Fitting a small helical binder to ApaG

A phenylalanine stands out from one strand of ApaG, the Co2+/Mg2+ efflux protein from Flavobacteriales, offering its ring to a binder. Around it lies a site made mostly of strands, approached here by a 63-residue minibinder. All structures and binding outcomes below are predictions, with no experimental measurements behind them.

Target sequence: MVTRITSGIKISVETQYKGRFVSSDGPLWVFHYHVTITNQGDRAVKLLRRQWNIWDSGAAPTEVEGDGVIGLQPEMSPGESHSYQSGCHLRSGIGYMRGAYRMRDLVTGNFFEVAIPLFQLIAPQRMN

Starting binder: QRKRFEDSKEQEKLKKKFLKFLKEMAKQFKKGSKDRKEIEKRLKNPTITIEDLLDIFKKFFFH

Here is the predicted structure of the unmutated complex.
Amino acid sequence: MVTRITSGIKISVETQYKGRFVSSDGPLWVFHYHVTITNQGDRAVKLLRRQWNIWDSGAAPTEVEGDGVIGLQPEMSPGESHSYQSGCHLRSGIGYMRGAYRMRDLVTGNFFEVAIPLFQLIAPQRMN
Amino acid sequence: QRKRFEDSKEQEKLKKKFLKFLKEMAKQFKKGSKDRKEIEKRLKNPTITIEDLLDIFKKFFFH
């Protein structure tokens, strides 16, 4: 589990390897991750967008951007948490992800970014 | 040849686990939402393949 705090917003990520699956284009290494977002600040916030950078030792790096998380733009009052689960596939069994959420302070109306800590994606067979 | 049979058996086991996992993941969408209905409909396919599961994962649960 990795954790990072930005502007009073705590991001925690846990990962799990789900397996190596054979597709028509060759093998894919599938990972699951569980994100917990905790508002440790004094003002309500809303998650608006996510941005990911994905490094894969067997492919070109990719960037993913979109609205919300799993179809939601959660609002969090002081002390509240939001959790969601998602996934990633790699071509190599070794890589990492990192990124940011774009948030809105619901009291001031200001936008700010919250860093998602880098987390490794390593299949057990590759842990030498 | 025996190694291919055992690899195929392992892939079938992973397929079953992946299917169960995606069913759990679908519950994150609001009950009755368009996305949840679509995911659950696809997951009920009695001849679902690993390729089908990967397509669902990529479309609805990728990042």

The binder's Leu14 and Phe18, in helix 1, and Ile50 and Leu54, in helix 3, gather around that ring, target Phe21. The binder's tail, Phe61 to His63, runs along target Ser86 to His89 and reaches Arg50 and Trp52. Each candidate is made from the best design so far and compared with it.

Candidate 1 changes glutamine 11 to valine, phenylalanine 57 to glutamine and histidine 63 to methionine. Predicted affinity is far lower. Originally, Gln11 hydrogen-bonds to the backbone of target Arg20, Phe57 covers target Val30, Gly87 and Cys88, and His63 rests against target Trp52, Ile54, Val64 and Cys88. The variant cannot be placed reliably, and no single substitution can be blamed.

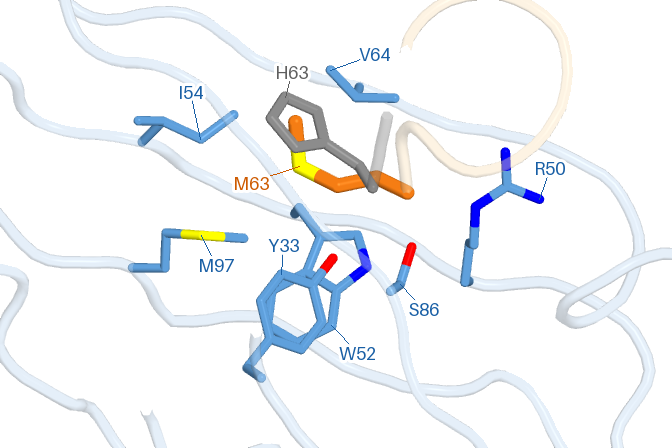
Histidine 63 to methionine, with the old side chain gray, the new one orange, and target residues including Trp52, Ile54 and Val64 blue. In every panel, a dashed line is a polar contact in that particular model; only those that persist from model to model count as bonds in the text.

Candidate 2 changes phenylalanine 57 to tyrosine and is predicted to bind more weakly. Its position on the target becomes uncertain. The original ring lies against target Val30, Gly87 and Cys88, a largely nonpolar patch that may offer an added hydroxyl neither room nor a partner.

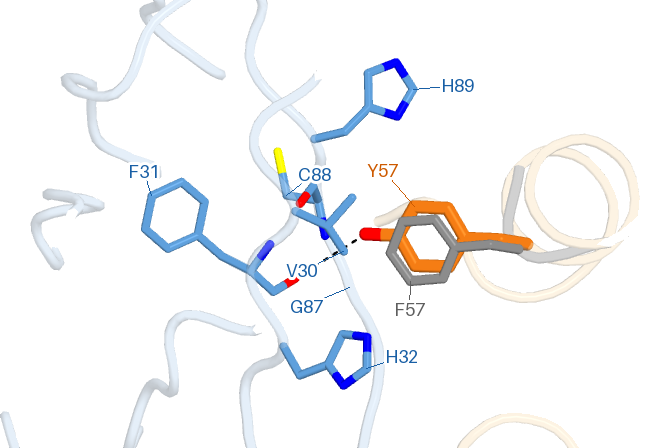
Phenylalanine 57 to tyrosine, beside target Val30, Gly87 and Cys88.

Candidate 3, glutamine 11 to histidine, comes out far behind in the prediction. The flexible glutamine amide reaches the backbone of target Arg20. A rigid imidazole may be unable to reproduce that hydrogen bond, although there is no dependable structure of the new complex to check.

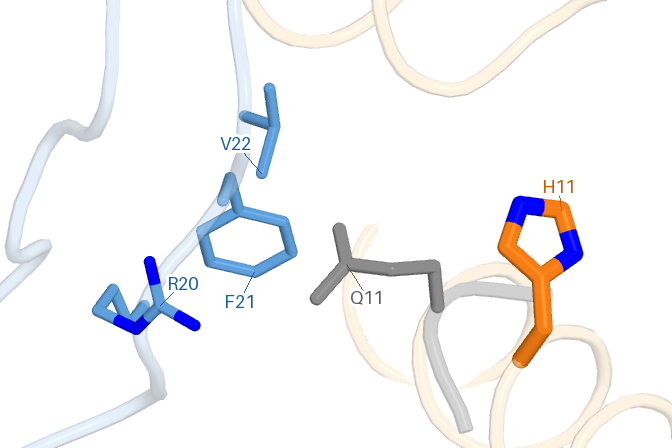
Glutamine 11 to histidine, near target Arg20, Phe21 and Val22.

Candidate 4 combines methionine 25 to glutamate, lysine 58 to glutamine and phenylalanine 61 to tyrosine. The modelled interaction gets much weaker, and no clear binding mode remains. Beforehand, Met25 touches target Gln85 and Ser86, Lys58 leans on target His89, and the Phe61 backbone bonds to target Ser86 and Gly87. Burying a charge at position 25 could be costly, but that substitution is not tested alone.

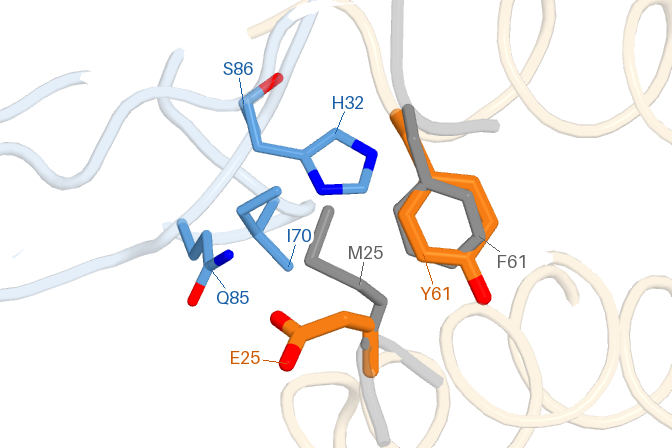
Phenylalanine 61 to tyrosine and methionine 25 to glutamate, with target His32, Ile70, Gln85 and Ser86.

Candidate 5 changes the binder's own phenylalanine 21 to tryptophan, glutamine 28 to phenylalanine and phenylalanine 61 to glutamine. It is predicted to bind far worse. The substitutions enlarge a ring that meets target Lys18 and His32, remove an amide that bonds to the backbone of target Gln85, and take a ring from the tail. Any of these could matter, and the resulting complex is too uncertain to interpret.

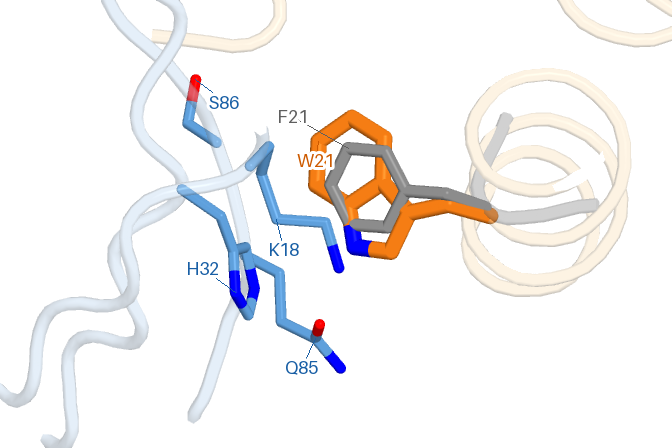
Binder phenylalanine 21 to tryptophan, overlaid on the earlier design's pose, with target Lys18, His32, Gln85 and Ser86.

Candidate 6 changes histidine 63 to glutamine and is predicted to bind much more tightly. Where histidine faces target Trp52, Ile54 and Val64, glutamine lies against target Arg50 and Ile70, hydrogen-bonding to the arginine and to the isoleucine backbone. Its own backbone bonds to target Trp52, Tyr84 and Ser86, while that of binder Phe62 picks up Arg50. This polar network appears to outweigh the packing given up here and in helix 1. Gln63 is carried forward.

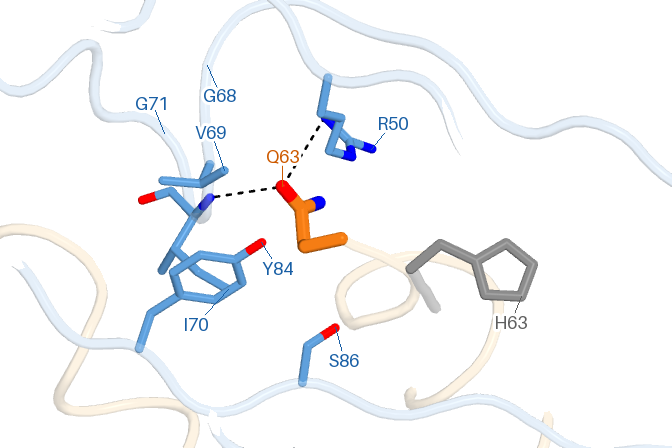
Histidine 63 to glutamine, among target Arg50, Ile70, Tyr84 and Ser86.

Candidate 7 changes binder phenylalanine 21 to leucine, glutamate 51 to proline and leucine 54 to isoleucine. Predicted affinity is lower. Leu21 still reaches target His32 and adds Lys18, but Pro51 loses the packing on target Ser23 and the hydrogen bonds to Ser24. Ile54 keeps target Leu28 while letting go of target Phe21. Either loss in helix 3 could explain the decline.

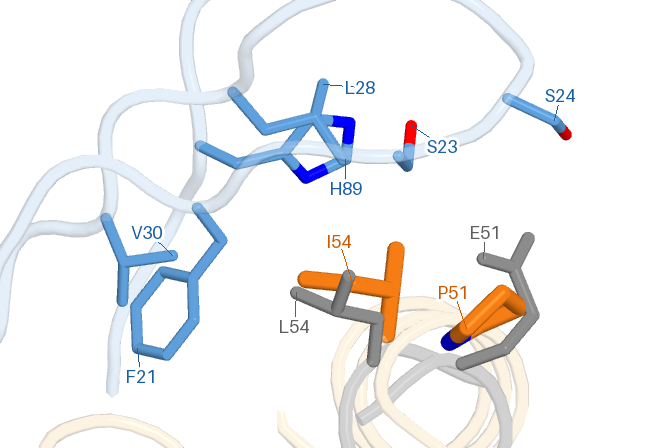
Leucine 54 to isoleucine and glutamate 51 to proline, with target Phe21, Ser23, Ser24 and Leu28.

With candidate 8, isoleucine 50 to leucine, the modelled interaction gets much weaker. Both isomers touch target Phe21, so the local contacts do not explain the result. Farther away, some packing is gained, but binder Phe61 and Phe62 lose contacts with target Gly87, and Gln63 loses its bond to target Arg50. The altered branching may change how the tail is seated.

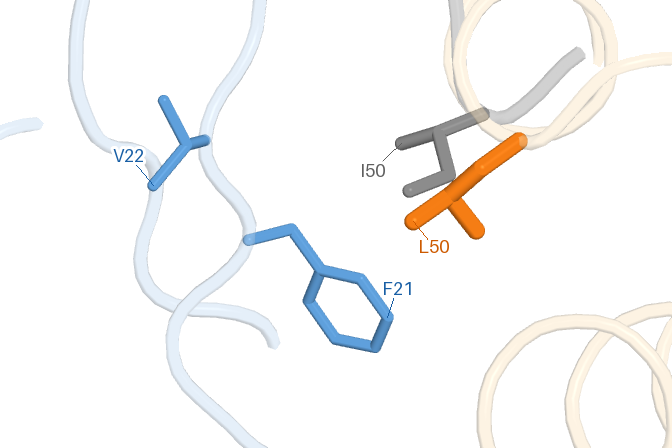
Isoleucine 50 to leucine, next to target Phe21 and Val22.

Candidate 9 changes phenylalanine 62 to methionine and falls far behind in the prediction. The ring spans target Gly87, Cys88 and His89, whereas methionine covers only Cys88. Since the backbone bond to target Arg50 survives, lost packing is a plausible cause in this version of the binder.

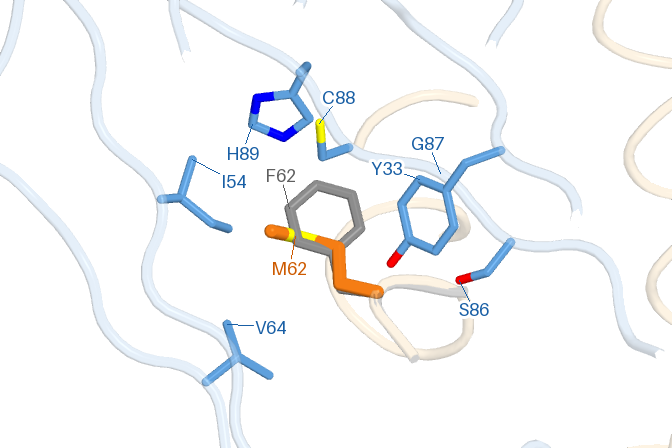
Phenylalanine 62 to methionine, near target Gly87, Cys88 and His89.

Candidate 10, phenylalanine 62 to lysine, is predicted to bind far more weakly. Lysine gives up the ring's packing and only grazes target Arg50 and Ser86. The bonds from binder Phe61 to target Gly87 and from the Gln63 side chain to Arg50 also disappear. A positive charge probably sits poorly so near the arginine.

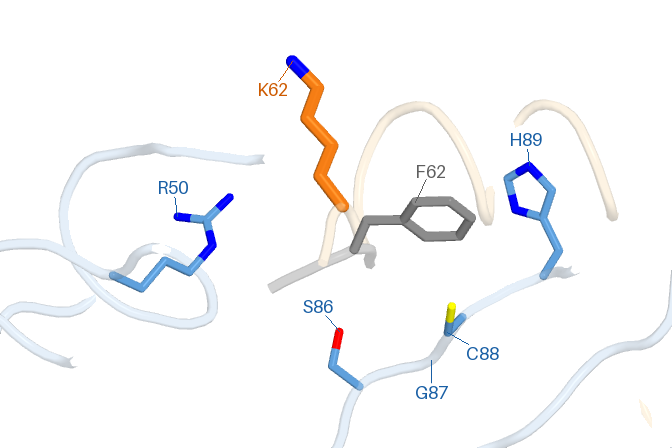
Phenylalanine 62 to lysine, with target Arg50 and Ser86 to His89.

Candidate 11 changes glutamine 63 to valine, and predicted affinity is lower. Valine settles against target Trp52, Ile54, Val64 and Met97, much as the starting histidine does. That nonpolar pocket suits valine, but filling it apparently does not repay the loss of glutamine's hydrogen bonds around target Arg50 and Ile70.

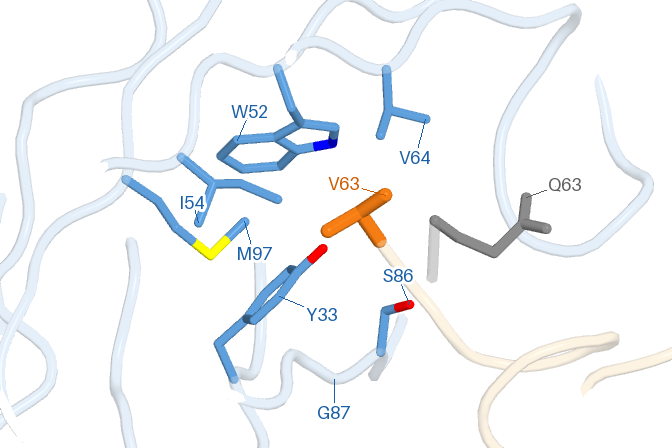
Glutamine 63 to valine, beside target Trp52, Ile54, Val64 and Met97.

Candidate 12 brings together glutamine 11 to leucine, glutamate 51 to serine and glutamine 63 to tryptophan. It is predicted to bind much worse. The replaced side chains all form hydrogen bonds with the target: Gln11 to the Arg20 and Val22 backbone, Glu51 to Ser24, and Gln63 to Arg50 and Ile70. The variant has no trustworthy placement, and the separate effects cannot be untangled.

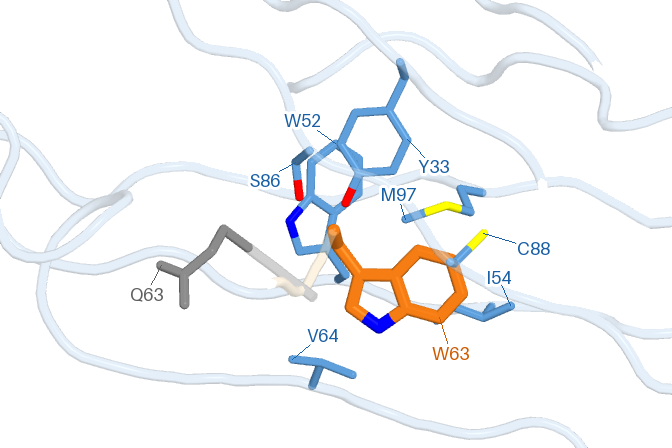
Glutamine 63 to tryptophan, overlaid on the earlier design's pose, with target Tyr33, Trp52, Ile54 and Val64.

Candidate 13 changes phenylalanine 18 to methionine, leucine 54 to tyrosine and phenylalanine 62 to lysine. The modelled interaction gets far weaker. Met18 merely brushes target Phe21 and Val30, where the ring had rested. Tyr54 keeps the leucine's partners and adds target His89, while Lys62 again makes little contact. The binder shifts, and its Phe57 leaves target Val30 and Cys88. Lys62 is very costly alone, so the effect of the other substitutions is unclear.

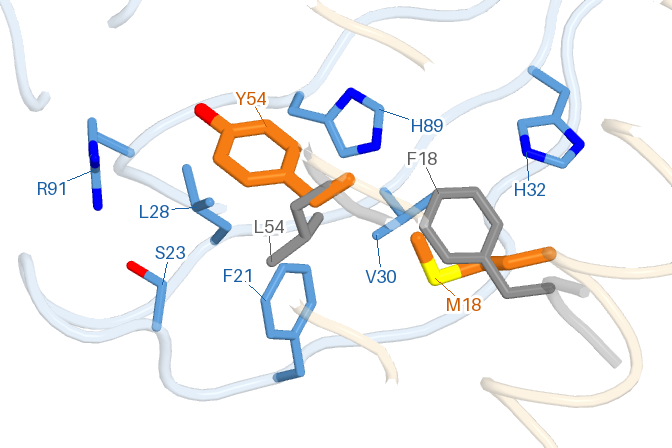
Leucine 54 to tyrosine and phenylalanine 18 to methionine, with target Phe21, Leu28, Val30 and His89.

For candidate 14, glutamine 11 to tryptophan, predicted affinity is much lower. No well-defined complex emerges. As with histidine, a ring seems a poor replacement for a slender amide that bonds to the target backbone at Arg20 and Val22.

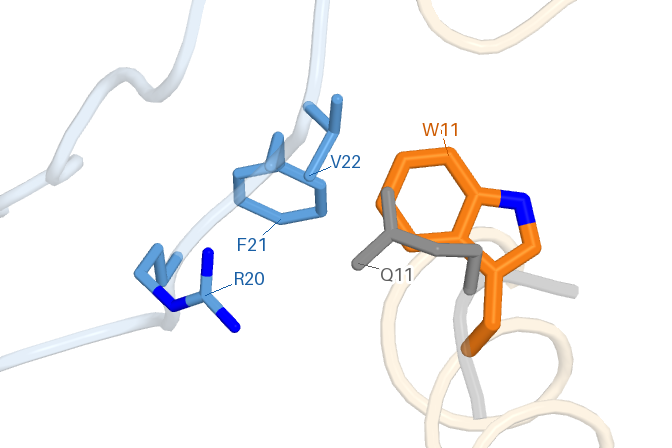
Glutamine 11 to tryptophan, near target Arg20, Phe21 and Val22.

Candidate 15 changes glutamine 63 to phenylalanine and comes out far behind in the prediction. Its docking is unresolved. A phenyl ring cannot make the amide's bonds to target Arg50 and Ile70, and it may fit poorly in the pocket that accepts valine or histidine.

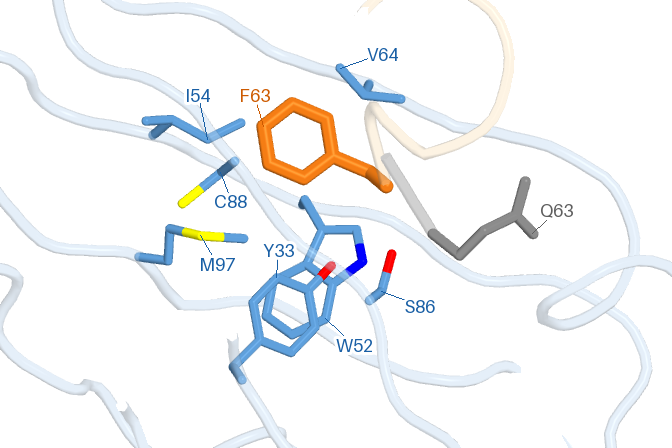
Glutamine 63 to phenylalanine, with target Trp52, Ile54, Val64 and Met97.

Candidate 16 changes binder phenylalanine 21 to tyrosine, glutamate 51 to aspartate and phenylalanine 62 to methionine. The modelled interaction gets stronger. Tyr21 keeps the packing on target His32, adds a hydrogen bond to it and regains target Lys18. The shorter Asp51 preserves the bonds to target Ser24 and now rests against it too. Binder Met25 gains target His32 and Gln85, and Leu54 gains target Ser23. Met62 again covers only target Cys88. Because Met62 alone is strongly unfavorable, the gain probably comes from Tyr21, Asp51 or the combination. All three substitutions are kept.

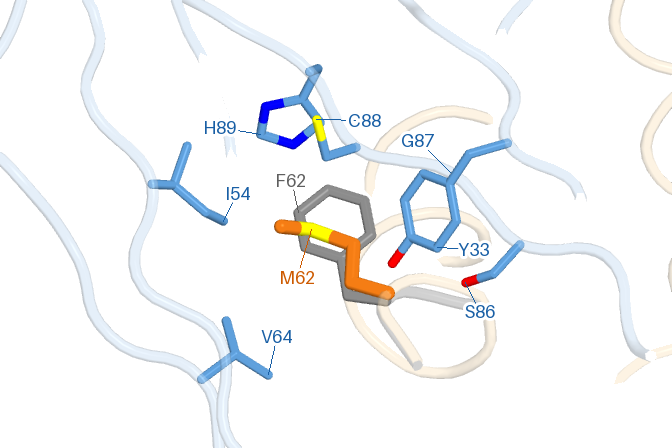
Phenylalanine 62 to methionine, with target Ile54, Val64, Cys88 and His89.

Candidate 16 is the best design overall. It carries Tyr21, Asp51, Met62 and Gln63, has a confidently modelled interface, and is predicted to bind far better than the starting design.

Final binder: QRKRFEDSKEQEKLKKKFLKYLKEMAKQFKKGSKDRKEIEKRLKNPTITIDDLLDIFKKFFMQ

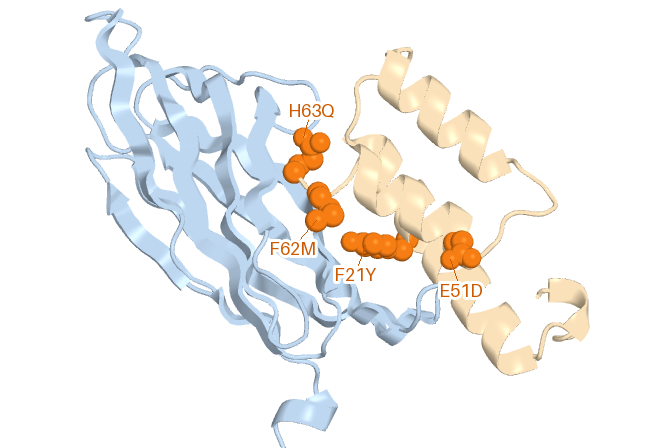
The whole final complex, with the target pale blue, the binder pale orange and the side chains that differ from the start as orange spheres.

Against ApaG, the predictions favor a nonpolar center flanked by hydrogen bonds. Binder Leu14, Phe18, Ile50 and Leu54 enclose target Phe21, and binder Phe57 covers target Val30, Gly87 and Cys88. Shape appears to matter closely, since even leucine at 50 or tyrosine at 57 lowers predicted affinity. In the tail, the Phe61 backbone pairs with target Gly87, and the clearest gain comes from glutamine at 63, reaching toward target Arg50 and Ile70. Tyrosine at 21, facing target His32, and aspartate at 51, facing target Ser24, are favored as part of a combination.

The predictions also favor keeping glutamine at binder position 11 over histidine or tryptophan, although it is not among the final design's main contacts. Position 62 does best with a nonpolar side chain: phenylalanine leads when that position alone is varied, and methionine is accommodated alongside Tyr21 and Asp51. In the tail, the choices to avoid are lysine at 62 and an aromatic or nonpolar side chain at 63.